# Shaping a minibinder against a Blastopirellula protein

The starting design is a helical minibinder of 81 residues, and its target is a carboxypeptidase regulatory-like domain-containing protein from Blastopirellula.

Target sequence: MPKTNFTNRKPLCSAARSSLWVCGLLAFAGCGGSTYDVAPVKGQVTLDGEPIPQTSVMFLPDSGRPAVAITDEQGNYELAYTRDSRGAPPGIYRVEISTAALLSFPKPSDEKFPARYNTETELVYEVKDEINLIDFHLQKK

Starting binder: LAEEIREVREKARQVFDDEDDLEDVMNALDDLLDQYERGKINKKELAEQIVRKFEEKIKRYSMERSKILWFWLSRLEMAAN

The two are predicted to dock like this:
Amino acid sequence: MPKTNFTNRKPLCSAARSSLWVCGLLAFAGCGGSTYDVAPVKGQVTLDGEPIPQTSVMFLPDSGRPAVAITDEQGNYELAYTRDSRGAPPGIYRVEISTAALLSFPKPSDEKFPARYNTETELVYEVKDEINLIDFHLQKK
Amino acid sequence: LAEEIREVREKARQVFDDEDDLEDVMNALDDLLDQYERGKINKKELAEQIVRKFEEKIKRYSMERSKILWFWLSRLEMAAN
Repeated sequence: MPKTNFTNRKPLCSAARSSLWVCGLLAFAGCGGSTYDVAPVKGQVTLDGEPIPQTSVMFLPDSGRPAVAITDEQGNYELAYTRDSRGAPPGIYRVEISTAALLSFPKPSDEKFPARYNTETELVYEVKDEINLIDFHLQKK
Repeated sequence: LAEEIREVREKARQVFDDEDDLEDVMNALDDLLDQYERGKINKKELAEQIVRKFEEKIKRYSMERSKILWFWLSRLEMAAN
């Protein structure tokens, strides 16, 4: 009974015809809405081309829980949100990048990054409902 | 794990200006640590319950005031995995 429905009653995804009887099913799975409650976010932090380790990366939402990371020895980071989730919920974030933020009693000299990347951040990024590769190639000036 | 808890304590004193809120989170932290040291909960349960307790209080404070405390709470959860 319902086999003609496979090609015609699936009208939204009929564009992919030949190899796509299987791909049509996969396309529905891929198009089925949000893939991530918390979308992966990773990348690298550099300052004047130099990867900077032990740097805090904070994605700050308007309200609620931020997503955070510390860069590794190659300046790479992956955001963490909760114990069981890595990334950040899709949305718009102010981003703060700082070496001094991790210190209990920071001195001005402990901060390697200009204020426009942390205390006066101008960094605004969208986390999309997908894998987000976001590099911060920053300049001292 | 111990470093993350130390930083959470230090930042909590900087964030919470309501004496009852600070007392509540510090008492909860001490009680949970005692349960953990006695083997009644594992480190995963410890981290989850610390974050849950702090989360209910921290919402009353601005992101600018609370962001570093949030950072260390997240680090605590990751260290417990």

The binder lays its fourth helix across the target's strands and neighbouring loops. Its third helix and last residue meet target R83, while its first helix reaches target S104. Every structure and outcome here is computed, and nothing has been measured. Each mutant is built on the best design so far, the incumbent, and compared with it.

## 1. Positions 67 and 70

In the binder's fourth helix, K67 lies against target M58 and L60 and forms a salt bridge with target E96, while W70 rests on target R65 and P66. Would K to N at position 67 and W to L at position 70 disrupt binding?

Result: Yes, severe disruption is predicted.

The mutant has no reliable pose. Asparagine lacks lysine's reach and charge, and leucine lacks tryptophan's broad face, so either could be responsible.

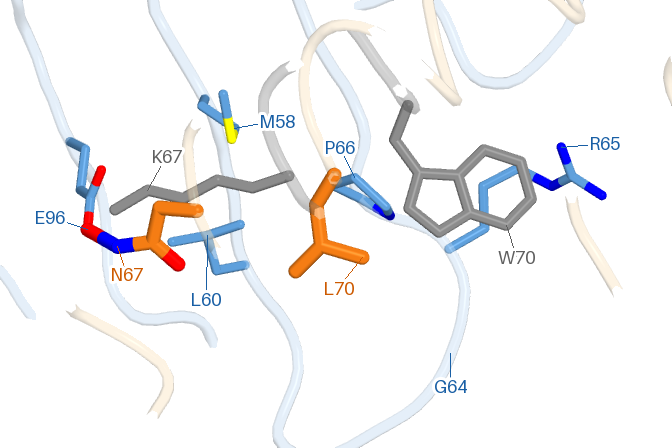
K to N at 67 and W to L at 70 near target M58, L60, R65, P66 and E96, with old side chains gray, new ones orange and target residues blue. Here and below, any dashes link polar atoms that lie close in one sampled model; the text counts only contacts that most of the models share.

## 2. Positions 67 and 81

Binder K67 pairs with target E96, and the terminal N81 touches target R83 and hydrogen-bonds to its backbone. Gain, loss or no change from K to F at position 67 and N to Y at position 81?

Result: A large predicted loss.

Again the binder cannot be placed with confidence. Phenylalanine offers no charge to target E96, and tyrosine may be too bulky for asparagine's place.

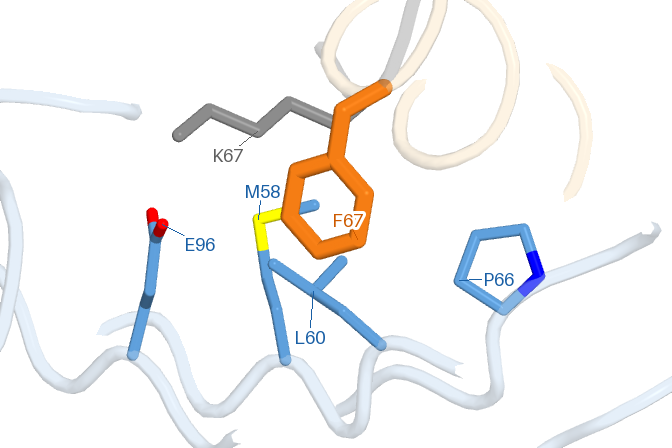
K to F at 67 near target M58, L60 and E96, with the mutant laid onto the earlier pose.

## 3. Positions 77 and 81

Binder E77, late in the fourth helix, forms a salt bridge with target R65 and, like N81, touches target R83. How would you rate E to W at position 77 with N to D at position 81?

Result: Harmful, most likely.

W77 settles against target Y81, T82 and R83, but D81 has no lasting partner. The added surface apparently fails to repay the lost salt bridge and hydrogen bond.

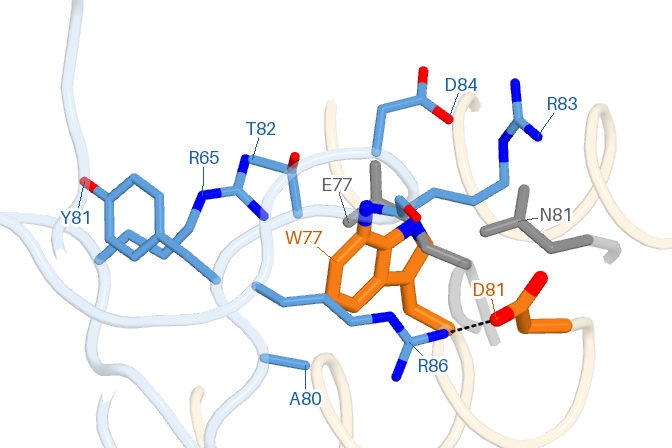
E to W at 77 and N to D at 81 near target R65, Y81, T82 and R83.

## 4. Positions 63 and 67

Binder M63 rests on target L60 and P61, one helical turn from K67 and its salt bridge. What is the binding outcome of M to L at position 63 and K to F at position 67?

Result: A steep predicted reduction.

No dependable pose emerges. Every mutant lacking K67 has now fared badly, which suggests its charge and reach matter, although it never changes alone.

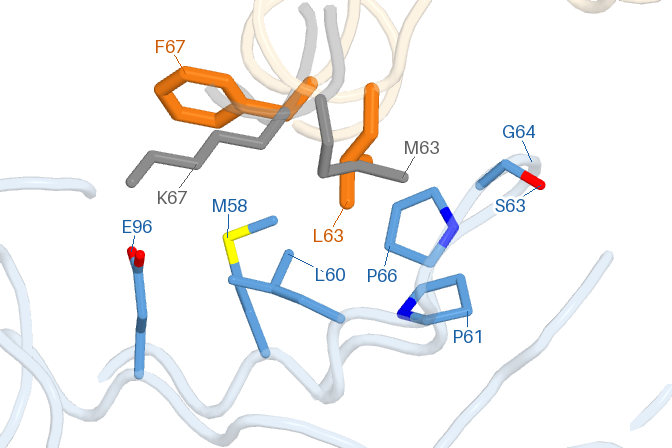
M to L at 63 and K to F at 67 near target M58, L60, P61 and E96.

## 5. Positions 48 and 70

Binder E48, in the third helix, makes a salt bridge with target R83, and W70 covers target R65 and P66. Would E to W at position 48 and W to D at position 70 disrupt binding?

Result: Yes, predicted binding falls sharply.

The pose becomes uncertain. Losing both a charge pair and an aromatic surface is the probable cause.

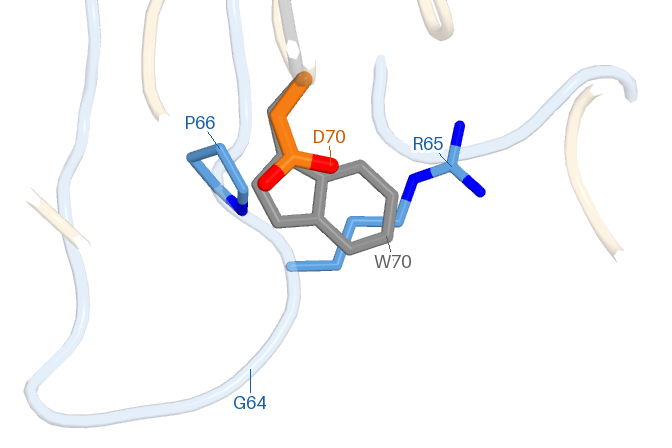
W to D at 70 near target R65 and P66, with the mutant laid onto the earlier pose.

## 6. Positions 51 and 70

Binder V51, in the third helix, only grazes target R65, on which W70 lies. Gain, loss or no change from V to A at position 51 and W to F at position 70?

Result: A predicted loss.

F70 still meets target R65 and P66, but A51 has no stable contact, and binder N81 loses its backbone hydrogen bond. Two smaller side chains may support the helices less well.

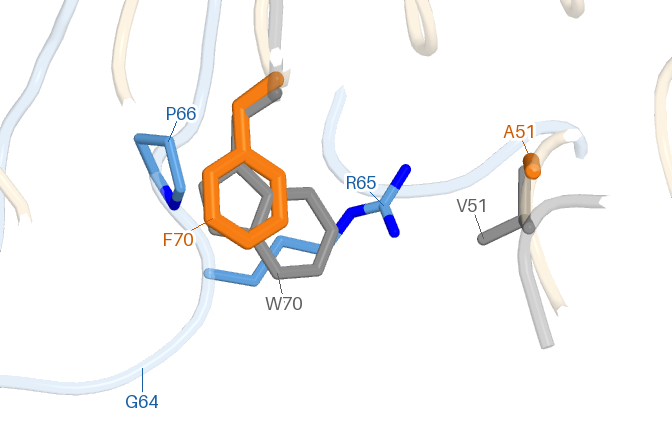
W to F at 70 and V to A at 51 near target R65 and P66.

## 7. Positions 48 and 81

Binder E48 and N81 both hold target R83, by its charge and its backbone respectively. How would you rate E to S at position 48 with N to D at position 81?

Result: Harmful, by prediction.

S48 and D81 merely brush that arginine. Serine cannot form the salt bridge, and aspartate lacks asparagine's side-chain hydrogen-bond donor, so both may contribute.

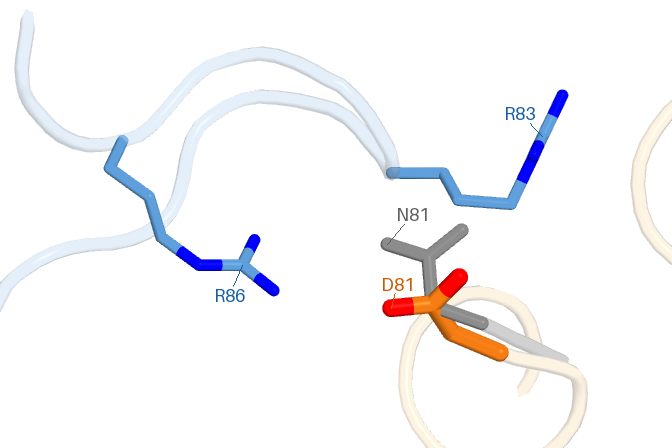
N to D at 81 near target R83 and R86.

## 8. Positions 7 and 81

Binder E7, in the first helix, hydrogen-bonds to target S104, and N81 to the backbone of target R83. What is the binding outcome of E to N at position 7 and N to E at position 81?

Result: A predicted reduction.

N7 keeps the hydrogen bond and adds packing, whereas E81 finds no consistent partner. Suspicion falls on position 81, where an acid seems a poor substitute despite the nearby arginine.

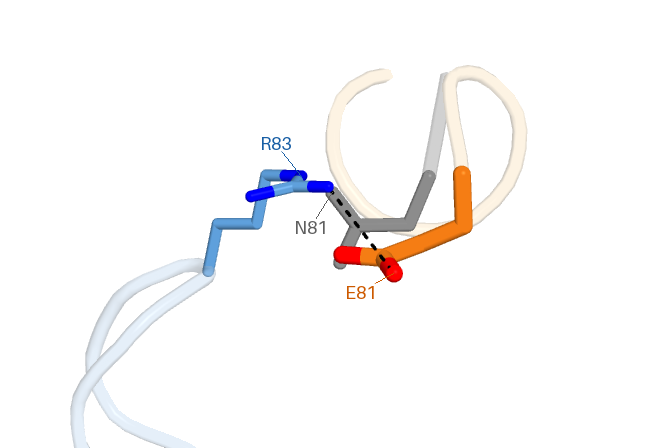
N to E at 81 near target R83, with the old binder laid onto the new pose.

## 9. Positions 71 and 75

In the fourth helix, binder F71 nestles among target S56, M58, V68, I70 and L102, and R75 leans on target I70. Would F to Y at position 71 and R to K at position 75 disrupt binding?

Result: Yes, weaker binding is predicted.

Y71 touches target V68, A101 and L102 but leaves the other three, and K75 loses its contact. The hydroxyl may sit poorly in this largely nonpolar patch.

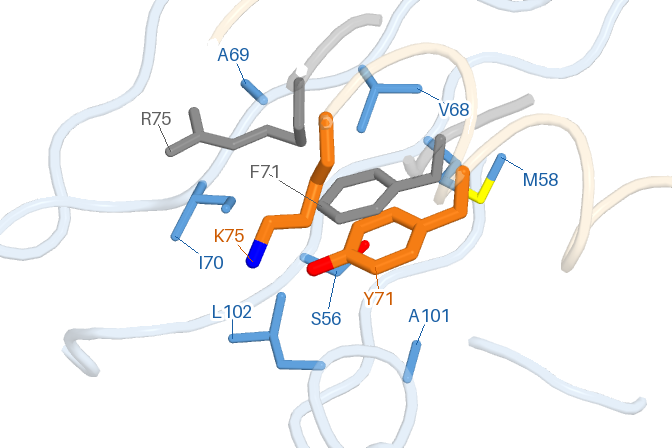
F to Y at 71 and R to K at 75 near target M58, V68, I70 and L102.

## 10. Positions 68 and 71

Binder I68 skims target M58 and A101, beside the patch that F71 fills. Gain, loss or no change from I to V at position 68 and F to Y at position 71?

Result: A computed loss.

Binder V68 makes no lasting contact, and Y71 keeps target S56, M58 and L102 only. Both tyrosine mutants lose target I70, hinting that the hydroxyl displaces the ring.

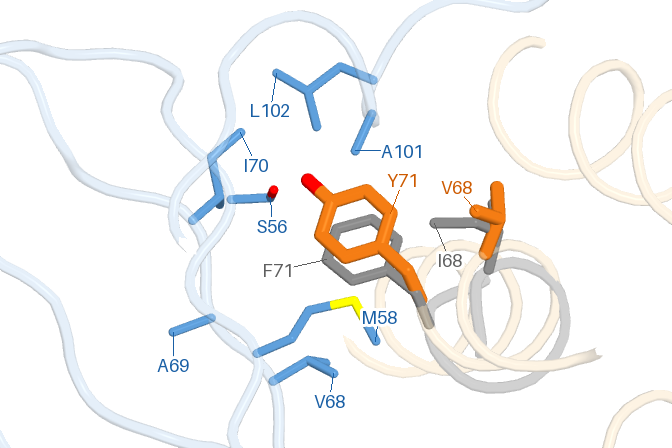
F to Y at 71 and I to V at 68 near target S56, M58, I70 and L102.

## 11. Positions 44 and 48

In the third helix, binder K44 lies against the likewise positive target R83, with which E48 pairs. How would you rate K to E at position 44 with E to D at position 48?

Result: Strongly beneficial, by prediction.

E44 still touches the arginine, and D48 preserves the salt bridge. Relief of charge repulsion is the likely reason, though the two replacements are not separated. Both carry forward in the new incumbent.

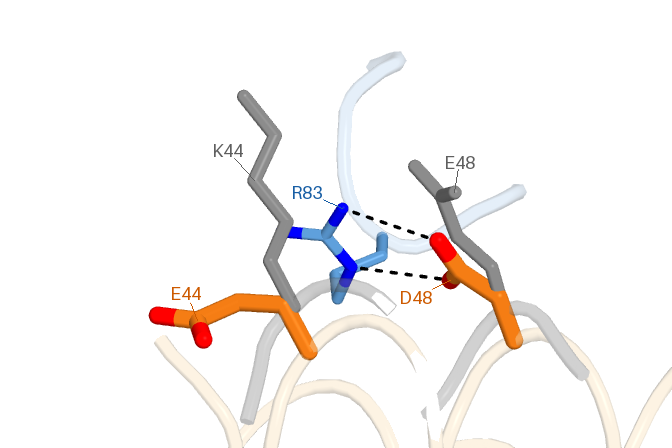
K to E at 44 and E to D at 48 near target R83.

## 12. Positions 71 and 80

Binder F71 fills the nonpolar patch, while binder A80, ending the fourth helix, scarcely reaches target R83. What is the binding outcome of F to V at position 71 and A to G at position 80?

Result: A large predicted reduction.

V71 reaches only target M58, and new polar contacts elsewhere do not compensate. Valine probably underfills the patch, and glycine may loosen the helix end.

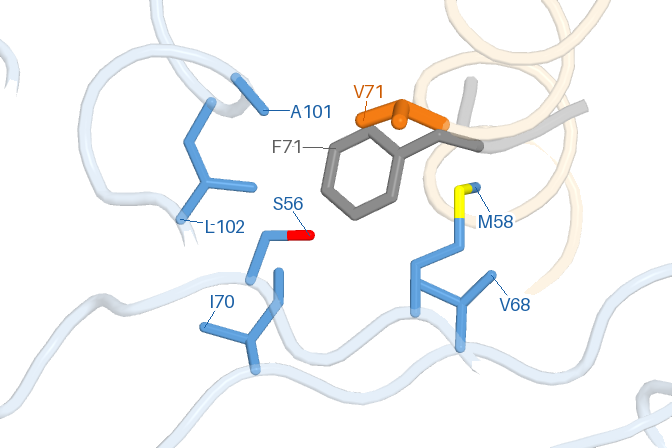
F to V at 71 near target M58, V68, I70 and L102.

## 13. Positions 44 and 58

Binder E44 rests on target R83, while I58, in the same helix, has no regular target contact. Would E to K at position 44 and I to L at position 58 disrupt binding?

Result: Yes, predicted binding weakens.

L58 also stays clear of the target, but K44 again puts positive charge beside the arginine. That supports the repulsion argument, although an internal effect of L58 remains possible.

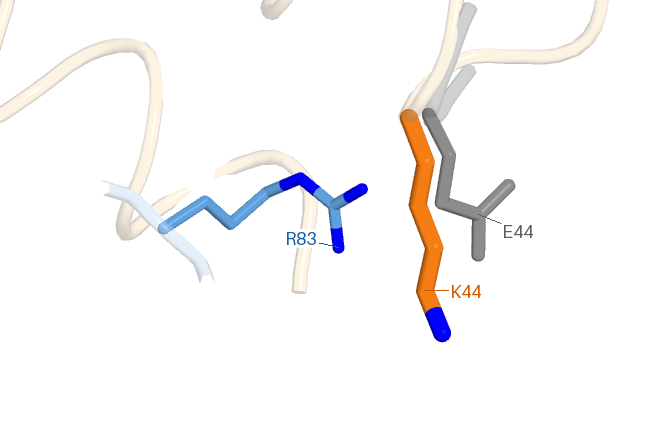
E to K at 44 near target R83.

## 14. Positions 7 and 80

Binder E7 touches and hydrogen-bonds to target S104, and binder A80 grazes target R83. Gain, loss or no change from E to D at position 7 and A to G at position 80?

Result: A heavy predicted loss.

D7 keeps the bond without the packing, and G80 still grazes the arginine. The contacts hardly explain so large a drop; glycine's poor helix propensity might.

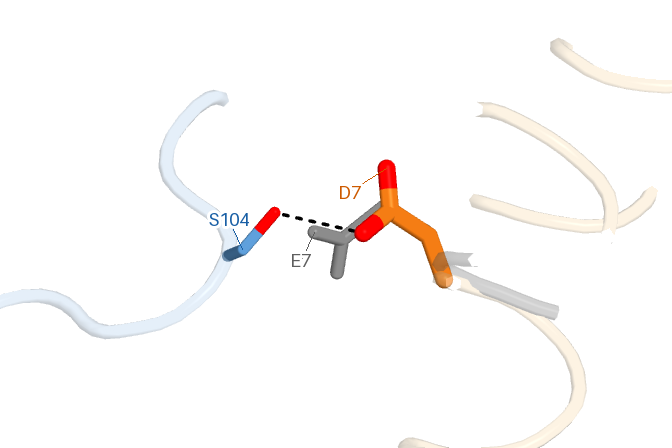
E to D at 7 near target S104.

## 15. Positions 63 and 80

In the incumbent, M63 lies on target L60, P61 and P66, and A80 is at the fringe of target R83. How would you rate M to V at position 63 with A to Q at position 80?

Result: Very harmful, according to the prediction.

V63 trades target P66 for target S63, and Q80 gains nothing. Branched valine may suit this helix poorly, but the contacts leave the size of the loss unexplained.

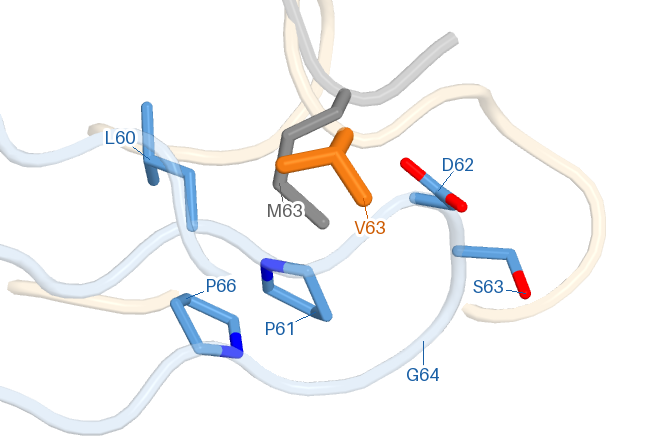
M to V at 63 near target L60, P61, S63 and P66.

## 16. Positions 17 and 78

Binder D17 sits in a loop without steady target contact, and M78, in the fourth helix, now only brushes target V68 and A80. What is the binding outcome of D to T at position 17 and M to Q at position 78?

Result: A predicted improvement.

Q78 lies against target A80 and hydrogen-bonds to target R86 and the backbone of target T82. Its amide plausibly suits this polar loop, though T17, still without a partner, could help indirectly. Both replacements join the incumbent.

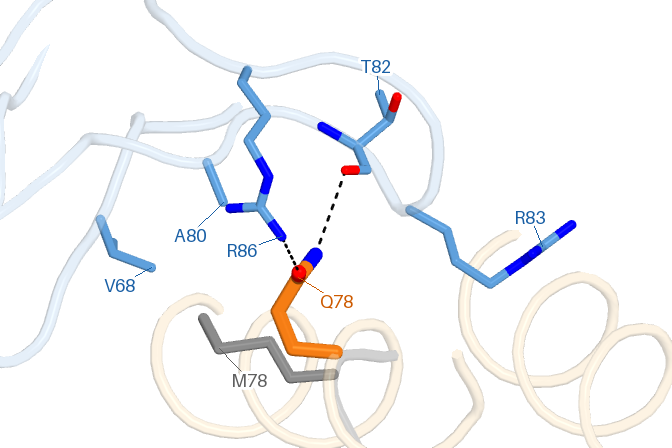
M to Q at 78 near target A80, T82 and R86.

## 17. Positions 44 and 80

Binder E44 lies against target R83, which binder A80 only skims. Would E to L at position 44 and A to L at position 80 disrupt binding?

Result: Yes, the predicted damage is large.

L44 keeps the contact without the charge, and L80 has no stable partner. Binder D48 loses packing and N81 a hydrogen bond, both with target R83, suggesting a looser grip on that arginine.

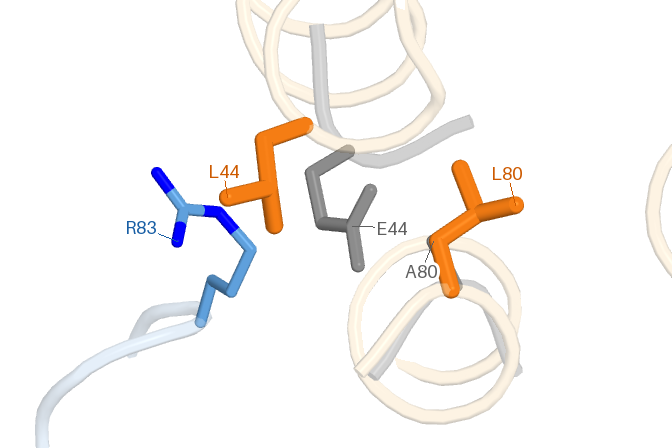
E to L at 44 and A to L at 80 near target R83.

## What the target wants

The best design is mutant 16, which carries E44, D48, T17 and Q78. It has a confidently modelled interface and is predicted to bind far better than the start.

Final binder: LAEEIREVREKARQVFTDEDDLEDVMNALDDLLDQYERGKINKEELADQIVRKFEEKIKRYSMERSKILWFWLSRLEQAAN

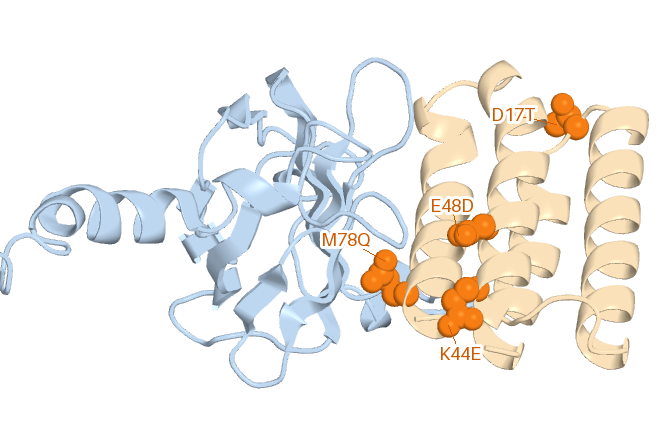
The final complex, with the target pale blue, the binder pale orange and side chains that differ from the start as orange spheres.

Since replacements always come in pairs, preferences at single positions are inferences. Along the binder's fourth helix, the predictions favor flexible M63 on target L60 and P61, long, positive K67 beside target E96, and broad W70 over target R65 and P66. They favor phenylalanine in the nonpolar patch at position 71, over both tyrosine and valine, and retain R75 against target I70 and E77 paired with target R65.

Around target R83, they favor acids at binder positions 44 and 48 and neutral amides at 78 and 81. Binder E7 keeps its hydrogen bond to target S104 at the other edge.

The predictions argue against positive charge at binder position 44, an acid or bulky ring at 81, and smaller side chains at 70 and 71. They also favor leaving alanine at binder position 80: it hardly touches the target, yet every mutant that replaces it fares far worse.